The target is a DUF4286 family protein.

Target sequence: MTQKNGNAPSQHIGTTVLVVTMEVDEADEVEFNKWYNEQHLPERMAIPGYVSARRFKLEVENNNNALKYLCIWEMEDGSPLQSEMYKDQNTHPTELYLRVNETIKARTRGLYHQVYPEPGTSFEDRSGFHGERLPAHP

Starting nanobody, numbered sequentially along the chain: DVQLVESGGGLVQPGGSLRLSCVASGFIFNNYFMGWVRQAPGKGLEWVSEIDFGIATWYADSVKGRFAISRDNAKNTLYLQMNRLKPEDTAVYYCARGEGQFGRFKYAGQGTQVTVSS

Predicted starting complex, target first:
């Protein structure tokens, strides 16, 4: 039996994700990523109820509908978006944000509650599927 | 150019309901907070409600619990559901686009008249 390092909590998994995608032109990517990485992530993560955030850049798409950047915000629930701190951050923007916001060409945003496995847990069983399968085609 | 077209106002009795709509064009609707403001006869503009990109909502104390702001980003449309209307709600209602700072708006429409009277 071993305790996890220091005072860090055991793995804390939220029950809710906010999934945000954004499109920007190549010429605007440097400032967009600077704003996102240096301001937006830290600013939102300071709000109680945000658990983690990870950013992804599109590698492959099949249907021409995917936007270039994805951020997955993990949250305990949807309440941080209604918090006074969220409002306060939007009351006091930065000049960098105002410039970057004008460069965003498209955006999607969805708030999702975990439905499986049990909210707040992860599916980590690696034993595979052992039910009935069709025989190989002759 | 930014265009905002309000509709859905009218004459109703106290206690009644109305649903206001605002169709937006000329900008990327999804990128902006949106809001409703109103102007009663002889008064200045009063902030009524604001919505972020689709989840967080805020209301003036005078309408909290009675009004509900929402948006349909696929239709570029902002809504205000107004319930339990009072004579004090009588005003021209304007749709407004947020300008990147909470409470700061751009106005572009003619507004829609709401009159609450017996």
């Amino acid at each position: 039996m071993t305790q996890k390092n220091g005072n860090a909590p055991s793995q804390h998994i939220g029950t809710t994700v906010l999934v945000v995608t954004m499109e920007v032109d190549e010429a605007d990517e440097v400032e967009f990523n600077k704003w996102y990485n240096e301001q937006h992530l830290p600013e939102r993560m300071a709000i109680p109820g945000y658990v983690s955030a990870r950013r992804f850049k599109l590698e492959v798409e099949n249907n021409n509908n995917a936007l270039k950047y994805l951020c997955i915000w993990e949250m305990e629930d949807g309440s941080p978006l209604q918090s006074e701190m969220y409002k306060d951050q939007n009351t006091h923007p930065t000049e960098l944000y105002l410039r970057v916001n004008e460069t965003i060409k498209a955006r999607t945003r969805g708030l999702y509650h975990q439905v499986y496995p049990e909210p707040g847990t992860s599916f980590e069983d690696r034993s595979g599927f052992h039910g009935e399968r069709l025989p190989a085609h002759p | 150019d930014v265009q905002l077209v309000e509709s859905g106002g009218g004459l109703v009795q106290p206690g009644g309901s109305l649903r206001l709509s605002c169709v937006a064009s000329g900008f990327i609707f999804n990128n902006y907070f949106m809001g409703w403001v109103r102007q009663a006869p002889g008064k200045g503009l009063e902030w009524v409600s604001e919505i972020d990109f689709g989840i967080a909502t805020w209301y003036a104390d005078s309408v909290k619990g009675r009004f509900a702001i929402s948006r349909d980003n696929a239709k570029n449309t902002l809504y205000l559901q107004m319930n339990r209307l009072k004579p004090e709600d009588t005003a021209v209602y304007y749709c407004a686009r947020g300008e990147g700072q909470f409470g700061r708006f751009k106005y572009a429409g003619q507004g829609t008249q709401v009159t609450v009277s017996s």

Every structure and outcome described here is a computed prediction, and none has been measured experimentally.

## Variant 1: G54E

If G54E is applied to the starting design, our first baseline, binding is predicted to fall sharply. Gly54, in the binder's CDR2 loop, only grazes target Arg109, and with glutamate there the binder can no longer be placed reliably on the target. An acid near an arginine looks attractive, but this site may lack room for a side chain or need a backbone shape that glycine adopts most easily.

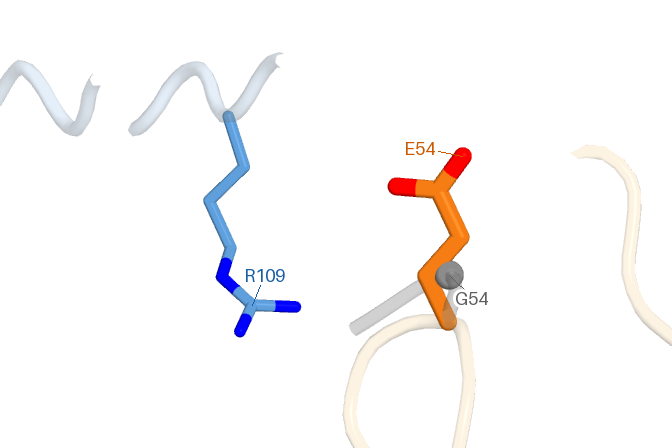
G54E beside target Arg109, with the old residue in gray, the new one in orange and the target in blue. Dashes in these pictures mark polar contacts in a single prediction; a bond that most other predictions lack is treated as absent in the text.

## Variant 2: T57K

The T57K variant keeps about the same predicted affinity. Binder Thr57, in CDR2, has only marginal contact with target Gln82, whereas Lys57 forms a backbone hydrogen bond to it. Such a bond does not require a lysine side chain and brings no evident benefit, so the baseline keeps threonine.

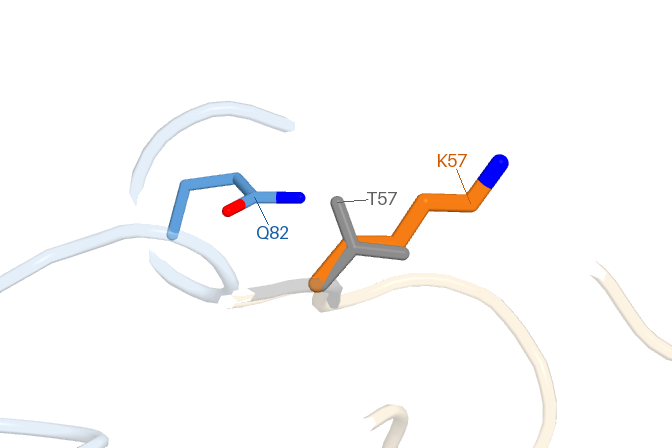
T57K beside target Gln82.

## Variant 3: F33Y

The modelled effect of F33Y is a large reduction in target engagement. Binder Phe33, in CDR1, rests against target Asn90. Tyrosine preserves that contact and adds a hydrogen bond to Asn90, but binder Gln101 loses its hydrogen bond to the backbone of target Thr91. Accommodating the hydroxyl may therefore disturb a more valuable interaction nearby.

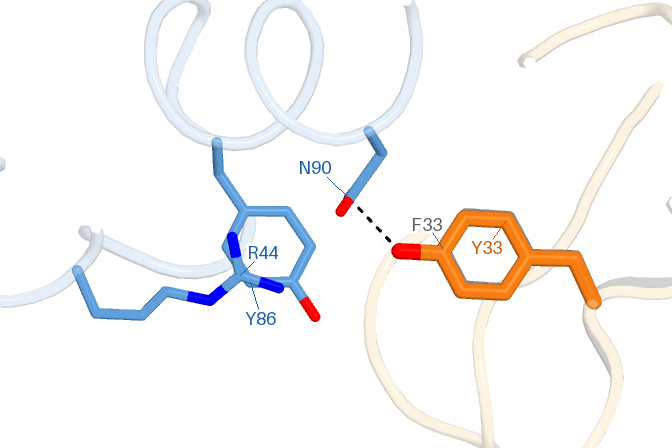
F33Y with target Arg44, Tyr86 and Asn90.

## Variant 4: F102L

F102L seems to enhance predicted affinity. Binder Phe102 lies against target Lys87, Asn90 and Thr91, and its backbone hydrogen-bonds to that of Asn90. Leucine retains all of these, so the contacts alone do not explain the gain; a smaller hydrophobic side chain may simply fit this helical surface better. The F102L variant becomes the baseline.

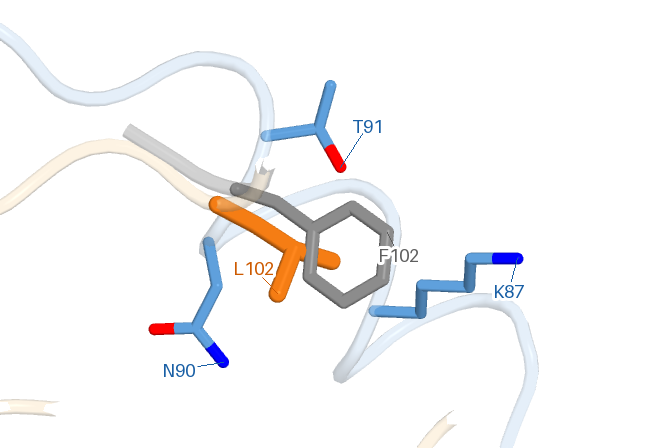
F102L with target Lys87, Asn90 and Thr91.

## Variant 5: L102R

L102R is predicted to weaken binding greatly. Arginine still touches target Lys87, but places a positive charge beside it and gives up leucine's packing against target Asn90 and Thr91, along with the backbone hydrogen bond. The binder's CDR2 contacts shift too. Charge repulsion plausibly unseats this part of the binder, and Leu102 stays.

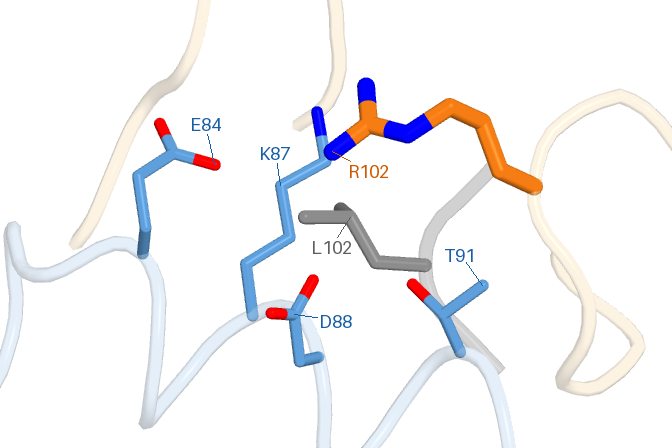
L102R with target Glu84, Lys87, Asp88 and Thr91, the old binder superimposed on the new pose.

## Variant 6: Q101L

Relative to the baseline, Q101L is expected to make a much poorer binder. Binder Gln101 hydrogen-bonds to the backbone of target Thr91 and leans on Pro93. Leucine spreads across target Thr91, His92 and Pro93, but its side chain cannot form a hydrogen bond. Broader packing apparently does not repay the loss of the amide.

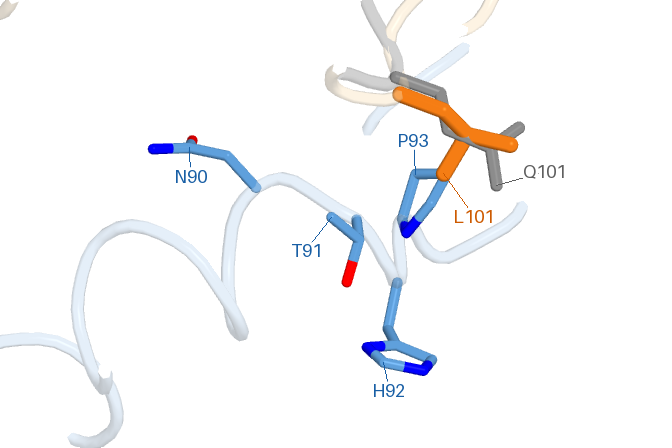
Q101L with target Asn90, Thr91, His92 and Pro93.

## Variant 7: F53P

If F53P is applied, computed binding drops steeply. The ring of binder Phe53, in CDR2, lies against Arg107 and Arg109 on a target strand, and proline scarcely reaches either. Binder Leu102 also loses contact with target Thr91. Aromatic rings pair well with arginine's flat guanidinium group; proline removes that surface and may also distort the loop.

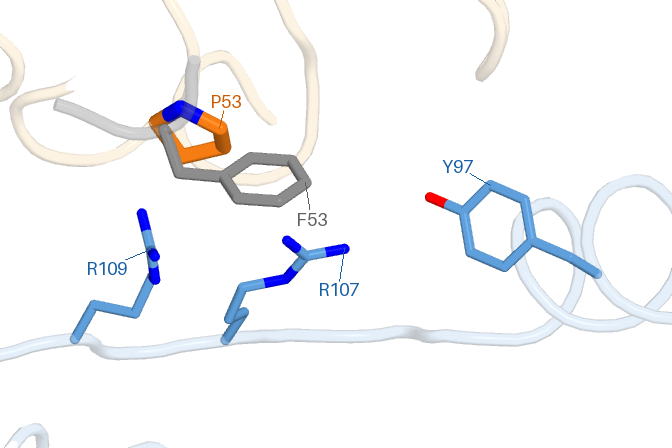
F53P with target Tyr97, Arg107 and Arg109.

## Variant 8: W58Y

The W58Y variant loses much of its predicted affinity. Binder Trp58, in CDR2, spans Tyr86 and Lys87 on a target helix, whereas tyrosine retains only the Lys87 contact. Although the change keeps an aromatic side chain, the larger indole seems necessary to cover both neighbours.

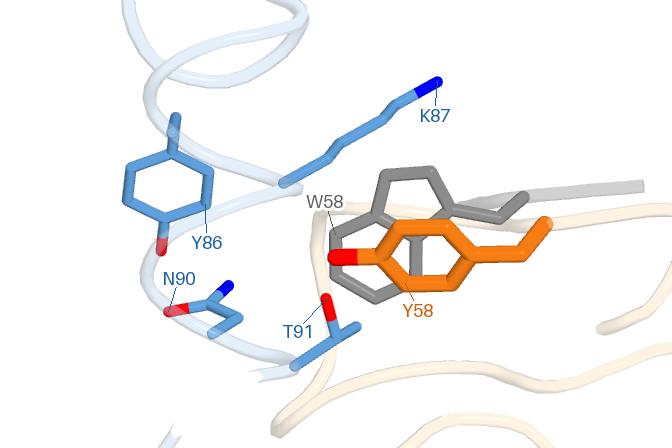
W58Y with target Tyr86, Lys87, Asn90 and Thr91.

## Variant 9: D52A

With D52A, modelled target engagement is reduced relative to the baseline. Binder Asp52, in CDR2, makes a hydrogen bond to target Tyr86 and a salt bridge with target Arg109, linking a helix to a strand. Alanine makes no lasting contact, so the loss probably reflects the missing carboxylate.

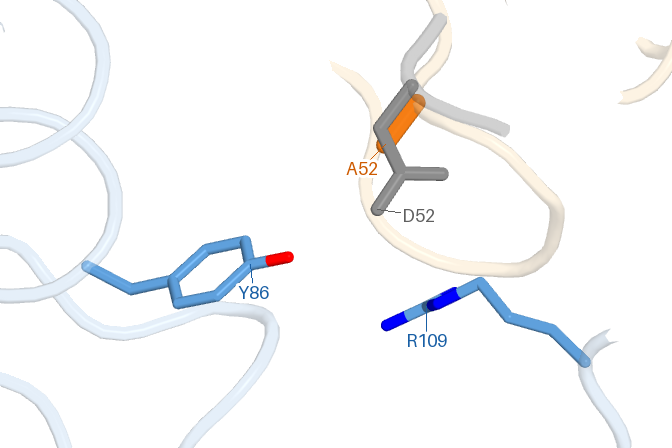
D52A with target Tyr86 and Arg109.

## Variant 10: T57Y

T57Y seems to leave predicted affinity intact. Like threonine, tyrosine at binder position 57 only brushes target Gln82. The large ring finds no new partner, suggesting that this side chain lies largely outside the interface. The baseline is unchanged.

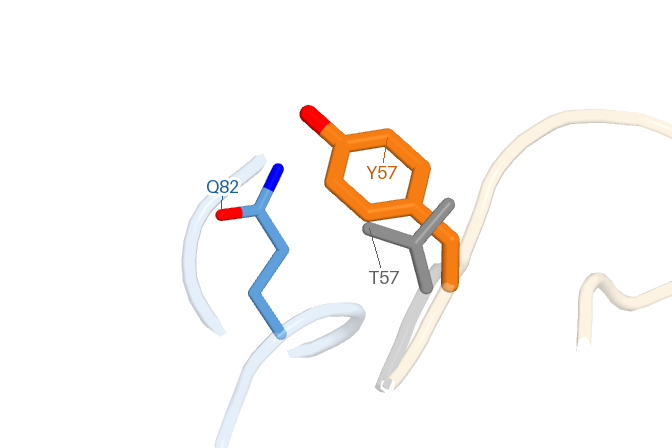
T57Y beside target Gln82.

## Variant 11: F33L

F33L greatly weakens computed binding. Leucine hardly reaches target Asn90, against which the phenyl ring rested. Binder Gln101 loses its hydrogen bond to target Thr91, while binder Leu102 loses its contact with target Lys87 and its backbone bond with Asn90. A new backbone hydrogen bond from binder Asn31 to target Asn101 does not compensate. Together with F33Y, this suggests that phenylalanine's exact shape supports the neighbouring contacts.

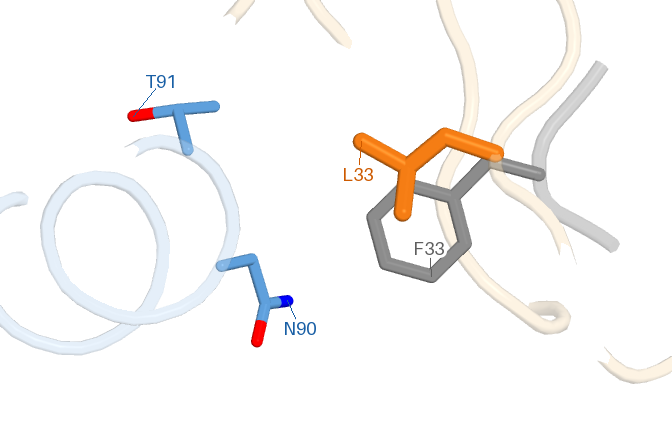
F33L with target Asn90 and Thr91.

## Variant 12: A56Y

Compared with the baseline, A56Y is predicted to give a far poorer binder. The methyl group of binder Ala56, in CDR2, sits against target Tyr86. With tyrosine, no dependable arrangement of the complex emerges, so new contacts cannot be assigned. The ring is probably too large for the space.

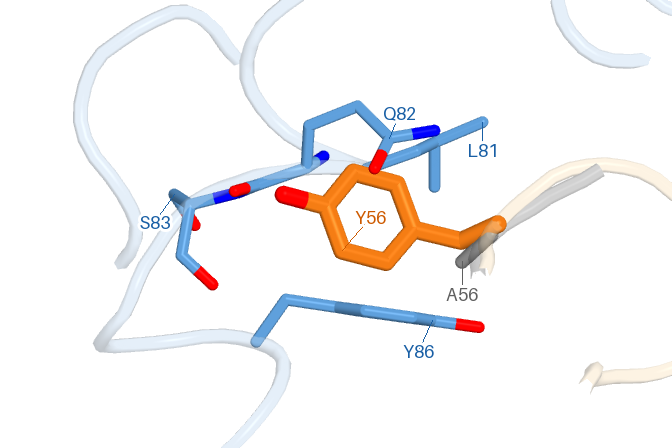
A56Y superimposed on the earlier design's pose, with target Leu81, Gln82, Ser83 and Tyr86.

## Variant 13: T57N

If T57N is applied, binding is expected to stay about level. Asparagine gives up even the faint contact that binder Thr57 makes with target Gln82. Charged, aromatic and small polar replacements all fare alike here, implying that the side chain contributes little. Thr57 is retained.

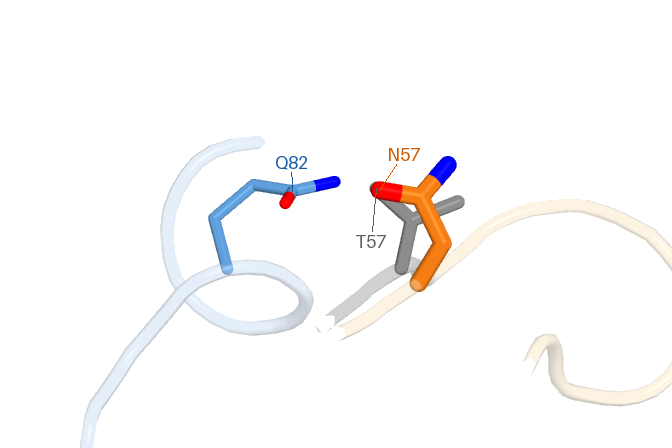
T57N beside target Gln82.

## Variant 14: Y32R

The Y32R variant gains predicted affinity. Binder Tyr32, in CDR1, merely skims Glu102 on a target helix, whereas arginine forms a salt bridge with it. The long, positive side chain likely helps by turning a marginal contact into a complementary charge pair. Y32R joins F102L in the baseline.

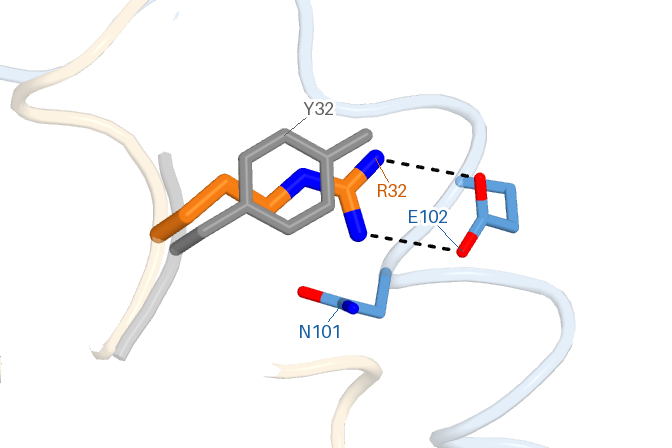
Y32R with target Asn101 and Glu102.

## Variant 15: A56L

The computed effect of A56L is much weaker engagement than in the new baseline. Leucine keeps alanine's contact with target Tyr86 and also reaches target Leu81. However, binder Ile55 trades target Leu81 for Arg109, and binder Asp52 loses its hydrogen bond to Tyr86. As with A56Y, extra bulk appears to be the problem, here displacing neighbours from their partners.

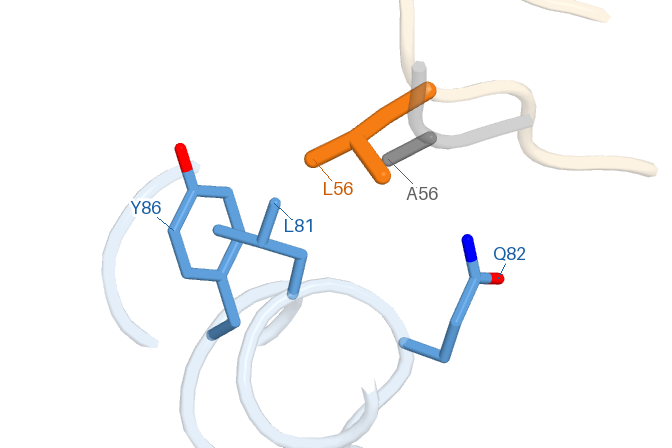
A56L with target Leu81, Gln82 and Tyr86.

## Variant 16: Q101L

Q101L, now made with Arg32 present in the binder, again seems to diminish predicted affinity severely. Leucine touches target Thr91 and Pro93 but lacks glutamine's hydrogen bond to the Thr91 backbone. Elsewhere, binder Asn31 gains a backbone hydrogen bond to target Asn101, binder Ile55 meets target Arg109, and binder Glu99 no longer sits near the like-charged target Glu102. None of this rescues the variant, which reinforces the inference that the amide matters.

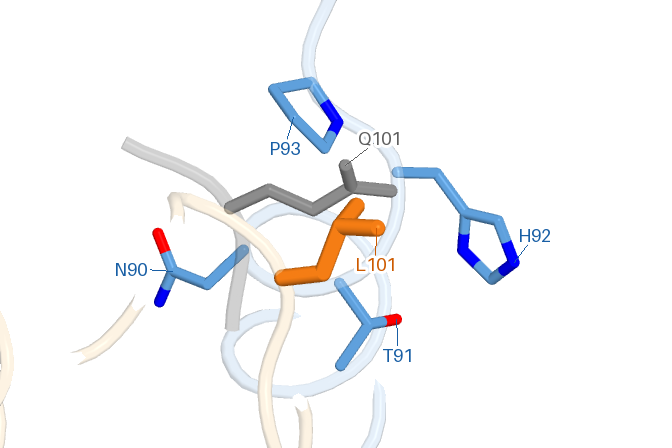
Q101L with target Asn90, Thr91, His92 and Pro93.

## Variant 17: I28L

I28L leaves modelled binding essentially as it is. Binder Ile28, in CDR1, rests on target Lys105, and leucine extends the contact to Ala106. Meanwhile, binder Asn31 exchanges its hydrogen bond to the backbone of target Ile104 for packing against that residue. These small shifts may offset each other, and Ile28 is kept.

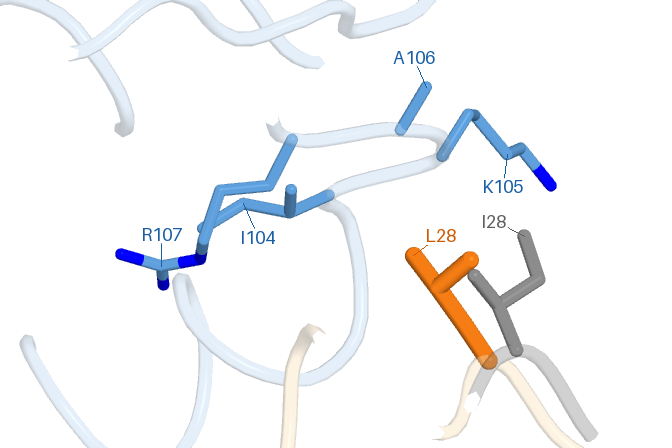
I28L with target Ile104, Lys105, Ala106 and Arg107.

## The resulting design

The best design overall is Y32R/F102L. It is predicted to bind far better than the starting nanobody, and its interface is modelled with confidence.

Final sequence: DVQLVESGGGLVQPGGSLRLSCVASGFIFNNRFMGWVRQAPGKGLEWVSEIDFGIATWYADSVKGRFAISRDNAKNTLYLQMNRLKPEDTAVYYCARGEGQLGRFKYAGQGTQVTVSS

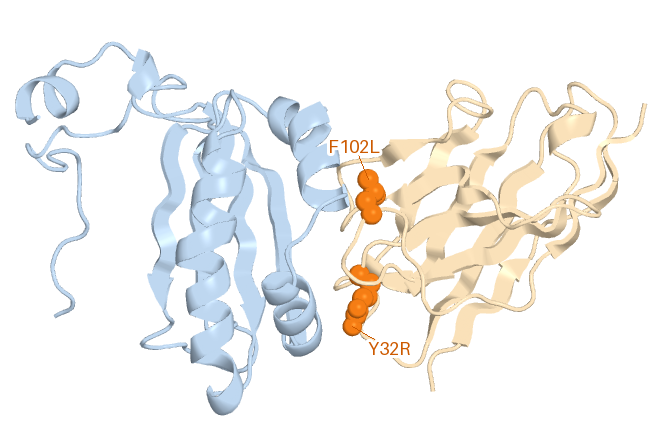
The whole final complex, with the target in pale blue, the binder in pale orange and the Y32R/F102L side chains as orange spheres.

## What this target wants from a binder

Along the target helix bearing Lys87, Asn90 and Thr91, the predictions favor phenylalanine at binder position 33, a hydrogen-bonding glutamine at 101, and leucine over phenylalanine at 102. Opposite target Glu102, they favor a positive partner, supplied by binder Arg32.

In CDR2, they favor an acid at 52 to link target Tyr86 and Arg109, an aromatic ring at 53 against target Arg107 and Arg109, and tryptophan at 58 to span target Tyr86 and Lys87. Binder positions 54 and 56 do best left small, as glycine and alanine. Position 57 tolerates varied chemistry, and 28 accepts either isoleucine or leucine.

The predictions disfavor a positive charge at binder position 102 beside target Lys87, bulk at 56, glutamate at 54, and the removal of polar groups at 52 or 101. They also disfavor shrinking the aromatic side chains at 33, 53 or 58. As F33Y and A56L suggest, any new contact must be weighed against what the neighbouring residues lose.